Engineer: What surface does this minibinder cover on its target, a DUF1857 domain-containing protein from an Acidobacteriota bacterium?
Target sequence: MFSIDKTVPVNANLRPGDPVLARDHIWEGLLMKAYDARPFVHLMTKCNVTREFENGIERDIVFRGMELTERLIFHPKTKVEFLRTKGIEMGTITNEIVEDSTGDLHLRFAFSLERADMKPGSAEEKEFGAGYAQGYLVSVQRTIDTIRKLVRAGKLRVRE
Starting binder: SQEEIREVYKLFFLIVYYIHSYFKNGDAPGIDKIKERIKKFNRYQLRFLIEALIEYLEQILESQ

Predicted starting complex, target first:
């Protein structure tokens, strides 16, 4: 098992003219990514919603050479939980919108995952997991940046 | 193929670990394992690995 739990500030290091993202911007972006993650992530070649529920979806993805099935649970304007239920990589992922003590928005990302192609507790798993965690930080920043681009271009629907 | 891309990313994240180990400790034990695995890649896999590394470095520089 390899895991991480970290936060990334949403509105840090803005350039002049960059829109400030509100909670609703981030939430709508997370929903867009849930229904089709391909614009948000590199090397996802398939993202098909196979079932819809009142509080989430199930989807099949092809991502970095992995064929995976995920069940997503939506907590509106708060978080998306991912349960990877089929494929070589299984476990849980959480993307949660949080505020610090000053009201500034952060995106919390946490995962707890295992790979079928690595022995649990092995040195290989630990080394891979450490690298994976660093790559995941970069992917979260890319997700935030993509949401900001969509807001700037007027391509993200937010009530109000 | 999907299997070929999967092997690229498996090695890619080991390289990321090596890079951060070097910056943290001044030492990168395990580089020989990376060299041996790269020798087994075809041209398609090498292209994907190079592109993944470039994208990673670009994203690190942009987040400064």
């Amino acid at each position: 098992m390899f895991s991480i739990d970290k936060t990334v500030p949403v509105n840090a290091n803005l350039r002049p003219g960059d829109p400030v993202l509100a909670r609703d911007h981030i939430w709508e972006g997370l929903l867009m990514k849930a229904y089709d993650a391909r614009p948000f992530v590199h090397l996802m070649t398939k993202c098909n919603v196979t079932r819809e529920f009142e509080n989430g979806i199930e989807r099949d993805i092809v991502f970095r050479g992995m064929e995976l099935t995920e069940r997503l649970i939506f907590h509106p304007k708060t978080k998306v939980e991912f349960l990877r239920t089929k494929g070589i990589e299984m476990g849980t992922i959480t993307n949660e919108i949080v505020e610090d003590s000053t009201g500034d928005l952060h995106l919390r990302f946490a995962f707890s995952l295992e790979r079928a192609d690595m022995k649990p507790g092995s040195a290989e798993e630990k080394e891979f997991g450490a690298g994976y965690a660093q790559g995941y930080l970069v992917s979260v920043q890319r997700t935030i940046d993509t949401i900001r681009k969509l807001v700037r271009a007027g391509k993200l629907r937010v009530r109000e | 193929s999907q299997e070929e891309i999967r092997e690229v990313y498996k090695l890619f994240f080991l390289i990321v670990y090596y890079i951060h180990s070097y910056f943290k400790n001044g030492d990168a034990p395990g580089i020989d394992k990376i060299k041996e695995r790269i020798k087994k890649f075809n041209r398609y896999q090498l292209r994907f690995l190079i592109e993944a590394l470039i994208e990673y470095l670009e994203q690190i520089l942009e987040s400064q």

Analyst: Binder helix 1 lies along the target's helical stretch from Glu124 to Gln134 and reaches Arg64, Gly65 and Met66. Helix 3 covers target His42, Leu43, Val138 and Arg142. All structures and binding outcomes here are computed, not measured. Each step edits the parent, the best binder so far.

Engineer: What do R6F, E55M and Q59E do?

Analyst: Predicted binding is reduced. Phe6 keeps target Met66 and Ile88 but leaves Gly65, as do binder Gln2 and Ile5. Met55 cannot keep the salt bridge to target Arg142, although Glu59 hydrogen-bonds to target His42. The loosened start of helix 1 may contribute.

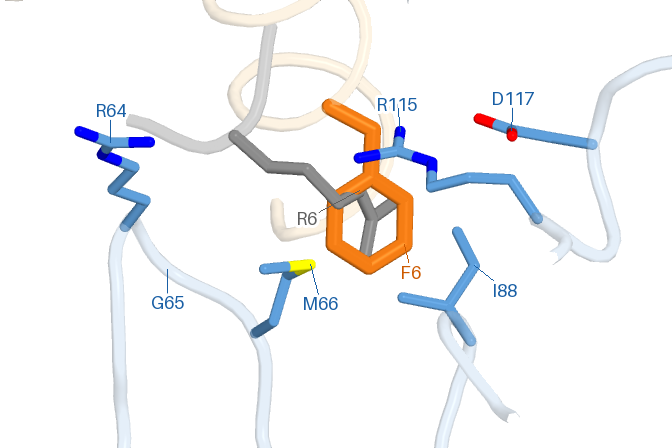
R6F near target Gly65, Met66 and Ile88, with the old side chain gray, the new one orange and target residues blue. Here and below, any dashes link polar atoms that lie close in one sampled model; only those that persist from model to model count as bonds in the text.

Engineer: And Y9F, Q59E and S63Q?

Analyst: They give a predicted gain and become the parent. Phe9 sits against target Leu43 and Arg64 without needing tyrosine's hydroxyl. On helix 3, Glu59 takes over from Glu55 in pairing with target Arg142, despite the nearby like charge of Asp145. Gln63 reaches farther than serine, to target Gln141 and the Val138 backbone. Credit cannot be divided among them.

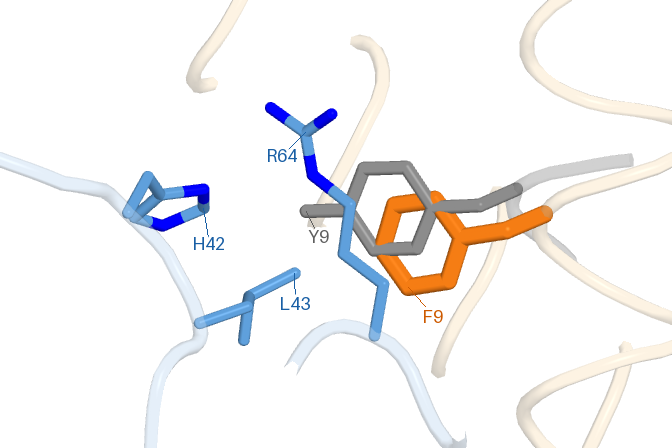
Y9F beside target His42, Leu43 and Arg64.

Engineer: What about K10R and E62Q?

Analyst: Predicted binding is essentially unchanged, so the parent stays. Arg10 keeps lysine's salt bridge to target Glu124 and trades the one to Asp117 for a backbone hydrogen bond. Either positive side chain seems to suit this acidic patch. Gln62 gives up only a glancing contact with target Lys149.

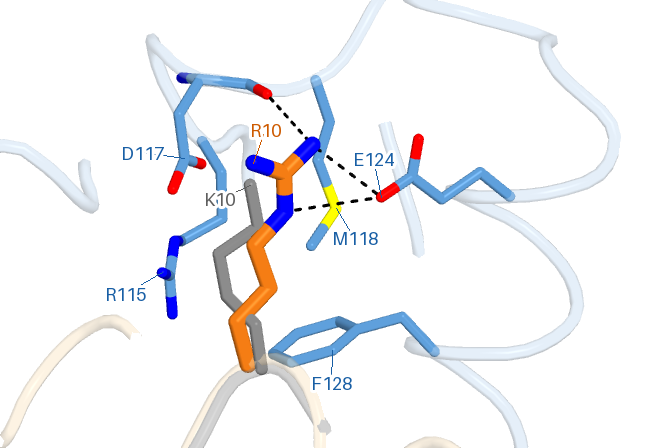
K10R among target Asp117, Met118 and Glu124.

Engineer: How do F13K, E59Q and Q63H fare?

Analyst: The binder is far less likely to bind, by the model, and has no reliable placement. The parent's Phe13 rests against target Phe128, Gly131 and Tyr132, where a lysine charge would plausibly be costly. The other edits remove the acid facing target Arg142 and the glutamine bonded to Val138.

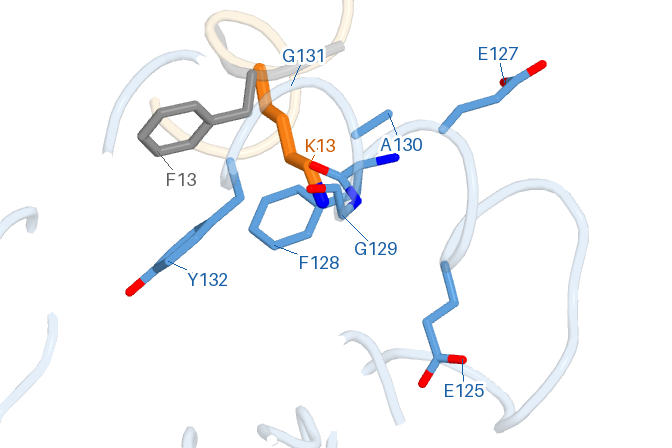
F13K, overlaid on the parent's pose, near target Phe128, Gly131 and Tyr132.

Engineer: What follows from Y17R, E55W and Q63E?

Analyst: A predicted loss. Arg17 covers target Glu127 and Ala130 as tyrosine does, without forming a salt bridge. Trp55 touches target His42 and Val138 but drops the hydrogen bond to His42. Glu63, lacking an amide donor, loses the Val138 backbone bond. Added bulk apparently does not replace these polar links.

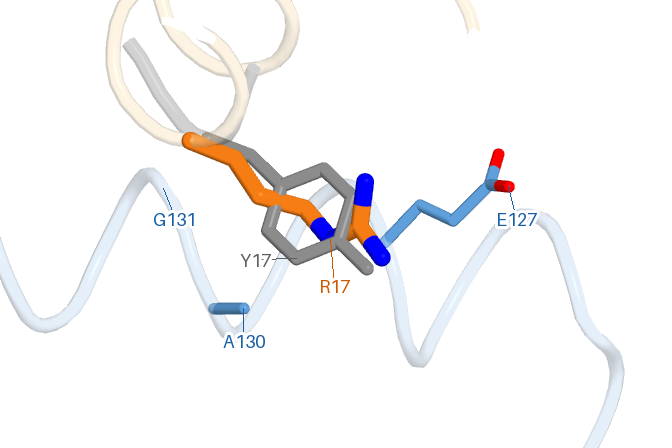
Y17R beside target Glu127 and Ala130.

Engineer: And I5R, R37F and E55V?

Analyst: The variant is predicted to bind more weakly. Arg5 only grazes target Arg64 and Gly65, where isoleucine fits snugly. Phe37 on helix 2 forfeits a salt bridge to target Glu124, and Val55 cannot hydrogen-bond to target His42. Any of these could matter.

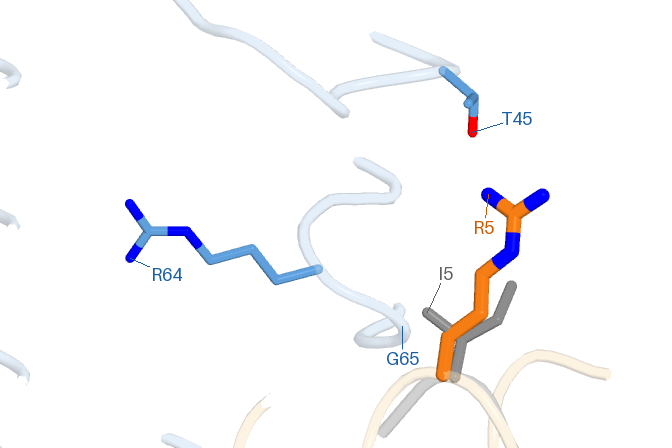
I5R near target Thr45, Arg64 and Gly65.

Engineer: What do R6L, Y17A and S21R do on helix 1?

Analyst: Predicted binding is improved, making this the parent. Leu6 loses arginine's backbone hydrogen bond but keeps target Gly65, Met66 and Ile88, a largely nonpolar patch. Ala17 retains target Ala130 and leaves Glu127, which Arg21 now pairs with, while binder Tyr18 and Lys33 let go. Shrinking residue 17 may make room for that pairing.

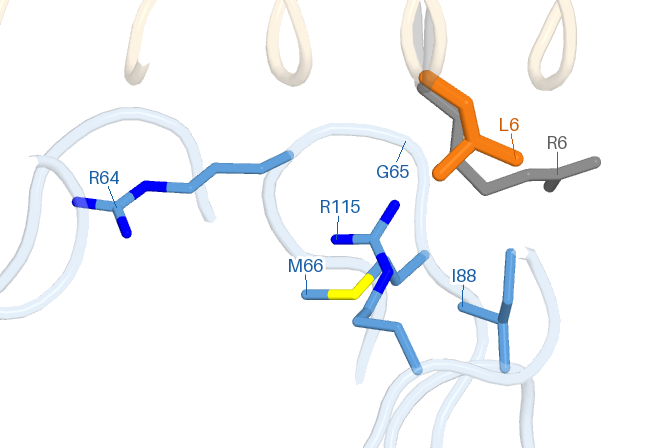
R6L against target Gly65, Met66 and Ile88.

Engineer: How about F13Y, L14I and Y56H?

Analyst: The prediction comes out about level, and none is kept. Tyr13 preserves the ring's contacts with target Phe128, Gly131 and Tyr132 and hydrogen-bonds to Arg64. Ile14 still meets target Glu127, and His56 still meets Val138. Small gains and losses could be cancelling.

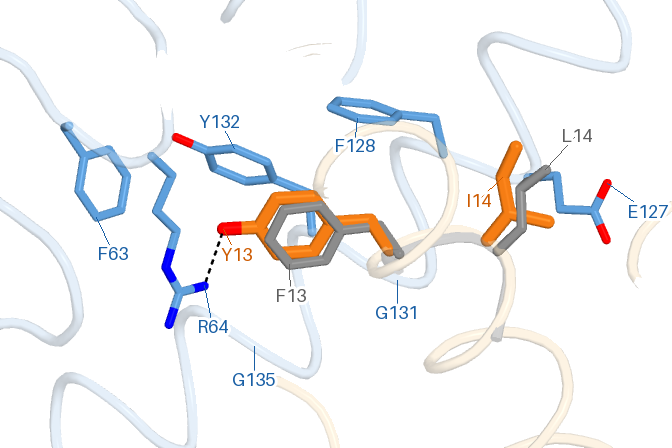
F13Y and L14I near target Arg64, Glu127, Phe128 and Tyr132.

Engineer: And F9L, F13T and E59M?

Analyst: The predicted loss is large, with no trustworthy docked structure. Helix 1 gives up the rings covering target Leu43 and Phe128, and smaller side chains probably leave those surfaces underfilled. Methionine also cannot pair with target Arg142.

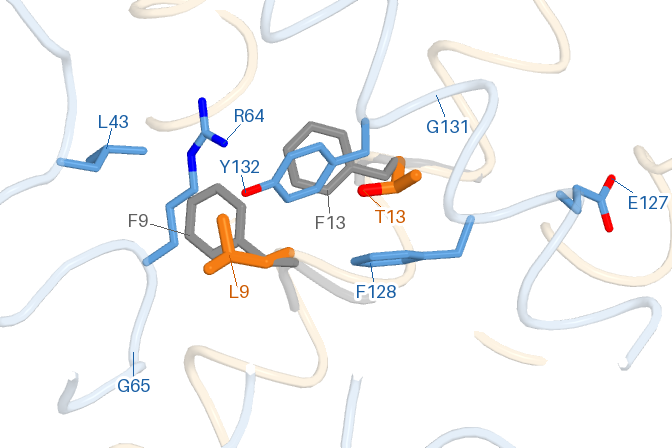
F13T and F9L, overlaid on the parent's pose, near target Leu43, Arg64 and Phe128.

Engineer: What happens with Q2E, K10R and Q63S?

Analyst: The design comes out far behind in the prediction. Glu2 stays against target Gly65, and Arg10 keeps the salt bridges to target Asp117 and Glu124. Ser63 falls short of target Val138 and Gln141. Since K10R appears tolerated earlier, shortening residue 63 is a likelier suspect, though binder Leu6 also slips off target Met66.

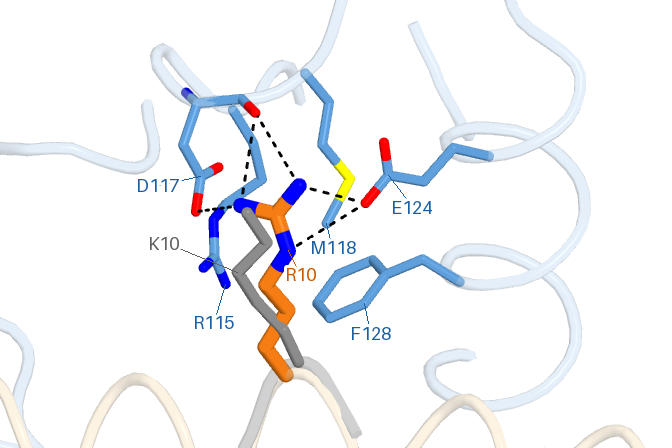
K10R beside target Asp117, Glu124 and Phe128.

Engineer: What of F48V, E62Q and Q63T on helix 3?

Analyst: Predicted binding falls. Val48 hardly reaches target Leu43, which phenylalanine covers. Gln62 loses a backbone hydrogen bond with target Arg15. Thr63 keeps target Gln141 but misses the Val138 backbone, again suggesting that glutamine's long amide suits this spot.

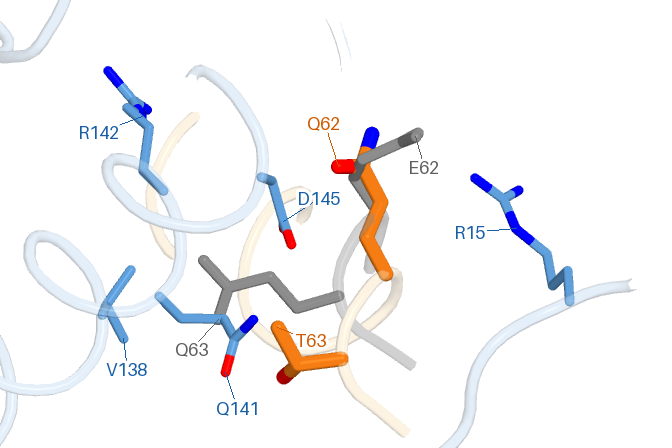
Q63T and E62Q with target Arg15, Val138 and Gln141.

Engineer: And I5N with Y56R?

Analyst: Binding becomes much less likely, by the model, and the binder's position is uncertain. In the parent, Ile5 lies on target Gly65 and Tyr56 on target Val138. A polar amide and a charge probably suit those nonpolar contacts poorly, but neither edit is isolated.

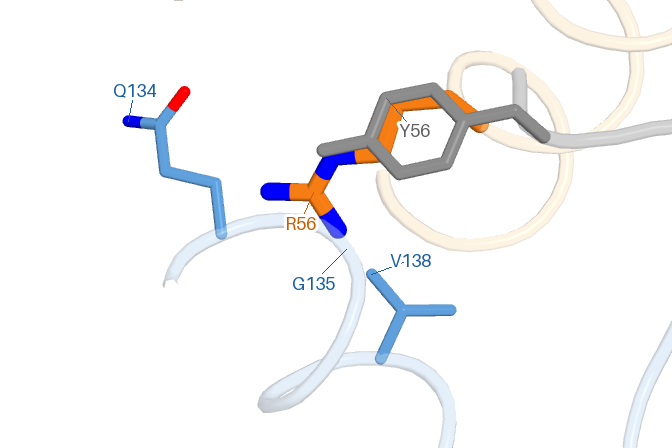
Y56R near target Gln134, Gly135 and Val138.

Engineer: What do F12Y and F13Y do together?

Analyst: This pair is predicted to bind more tightly and becomes the parent. Tyr13 again keeps its ring contacts and hydrogen-bonds to target Arg64, which Tyr12 just brushes. Binder Val16 gains target Gln134, Ile60 gains Val138, and Lys33 replaces Arg21 opposite Glu127. Tyr13's hydroxyl is a plausible contributor, but its earlier level result prevents crediting it alone.

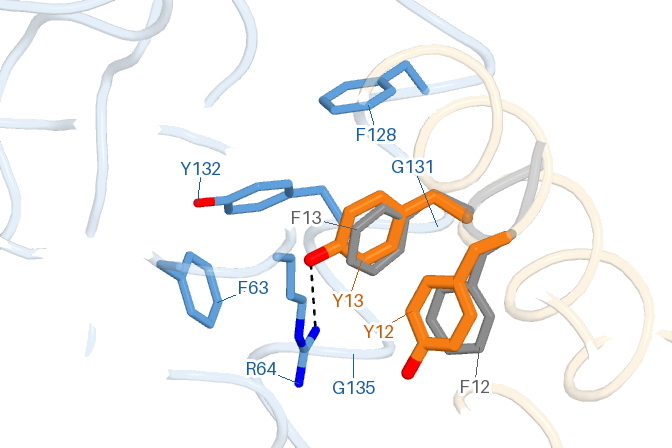
F13Y and F12Y near target Arg64, Phe128 and Tyr132.

Engineer: How do I15V, Y56H and L61K fare?

Analyst: Predicted binding is sharply reduced. Binder residues 15 and 61 have no lasting target contact before or after, His56 keeps target Val138, and Glu59 loses a hydrogen bond to target His42. That hardly explains so large a drop; the binder's own packing may suffer.

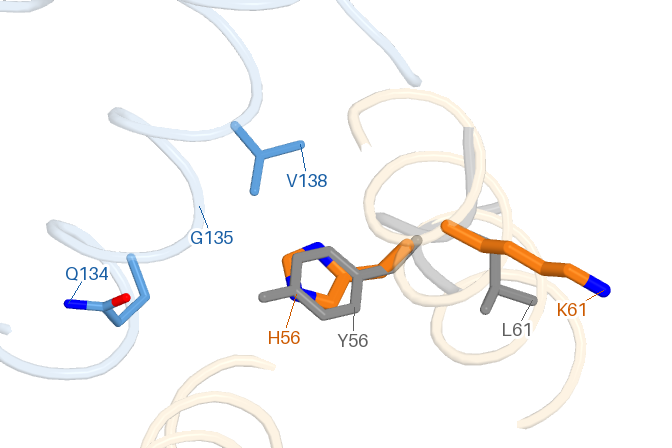
Y56H and L61K, shown with target Gln134, Gly135 and Val138.

Engineer: And L14I, Y44D and Y56H?

Analyst: They come out behind in the prediction. Ile14 and His56 keep their partners, and residue 44 stays off the target. Binder Glu59 again loses its bond to target His42, while Glu7 approaches the like-charged target Asp117. Y56H also appears in a level step, so its cost, if any, may depend on context.

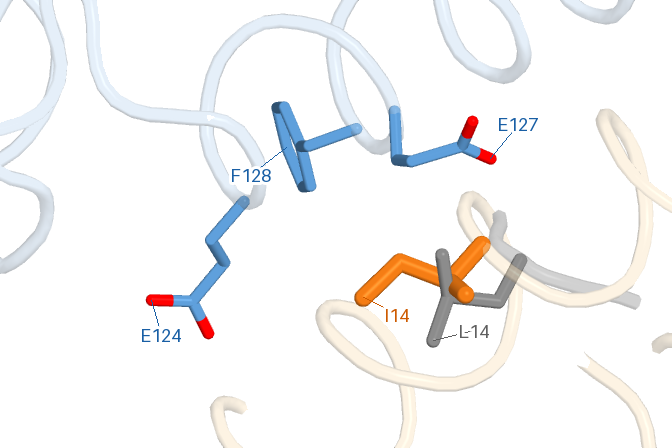
L14I beside target Glu124, Glu127 and Phe128.

Engineer: What about N25E, I38M and A52E?

Analyst: The result is a predicted loss. Binder residues 25 and 38 stay clear of the target. Glu52 presses on target Leu43, which alanine only skims, and hydrogen-bonds to His42 as Glu59 stops doing so. The new bond may merely replace the old while putting a charge against leucine.

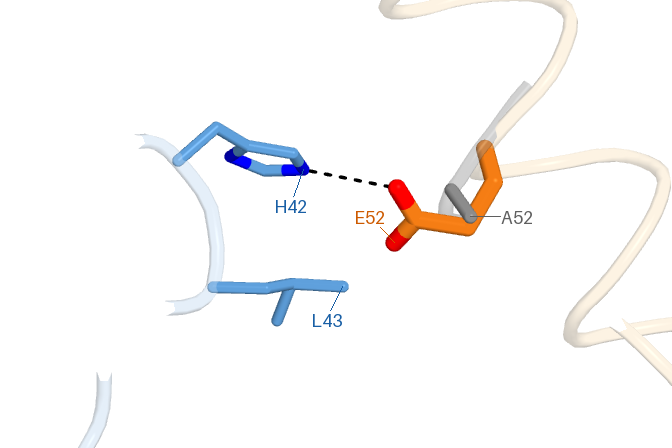
A52E beside target His42 and Leu43.

Engineer: Which design is best overall?

Analyst: The one carrying R6L, Y9F, F12Y, F13Y, Y17A, S21R, Q59E and S63Q. Its predicted binding is far better than the start's, with a confidently modelled interface.
Final binder: SQEEILEVFKLYYLIVAYIHRYFKNGDAPGIDKIKERIKKFNRYQLRFLIEALIEYLEEILEQQ

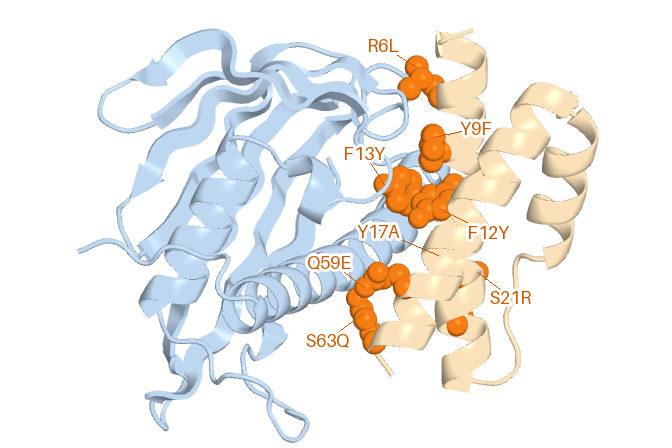
The final complex, with the target pale blue, the binder pale orange and side chains differing from the start as orange spheres.

Engineer: So what does this target want from a binder?

Analyst: Grouped edits leave single causes uncertain, but on helix 1 the predictions favor aliphatic side chains at 5 and 6 against target Gly65 and Met66, and rings at 9 and 13 over target Leu43 and Phe128. They favor a positive charge at 10 facing target Asp117, and accept alanine at 17 with a basic residue nearby for target Glu127.

On helix 3 they favor glutamate at 55 for target His42, tyrosine at 56 on Val138, glutamate at 59 for Arg142, and glutamine at 63 for the Val138 backbone. They disfavor charges on the nonpolar patches, shrinking the rings at 9 and 13, hydrophobic replacements for those glutamates, and shortening residue 63. Even positions away from the target cannot be assumed free to change.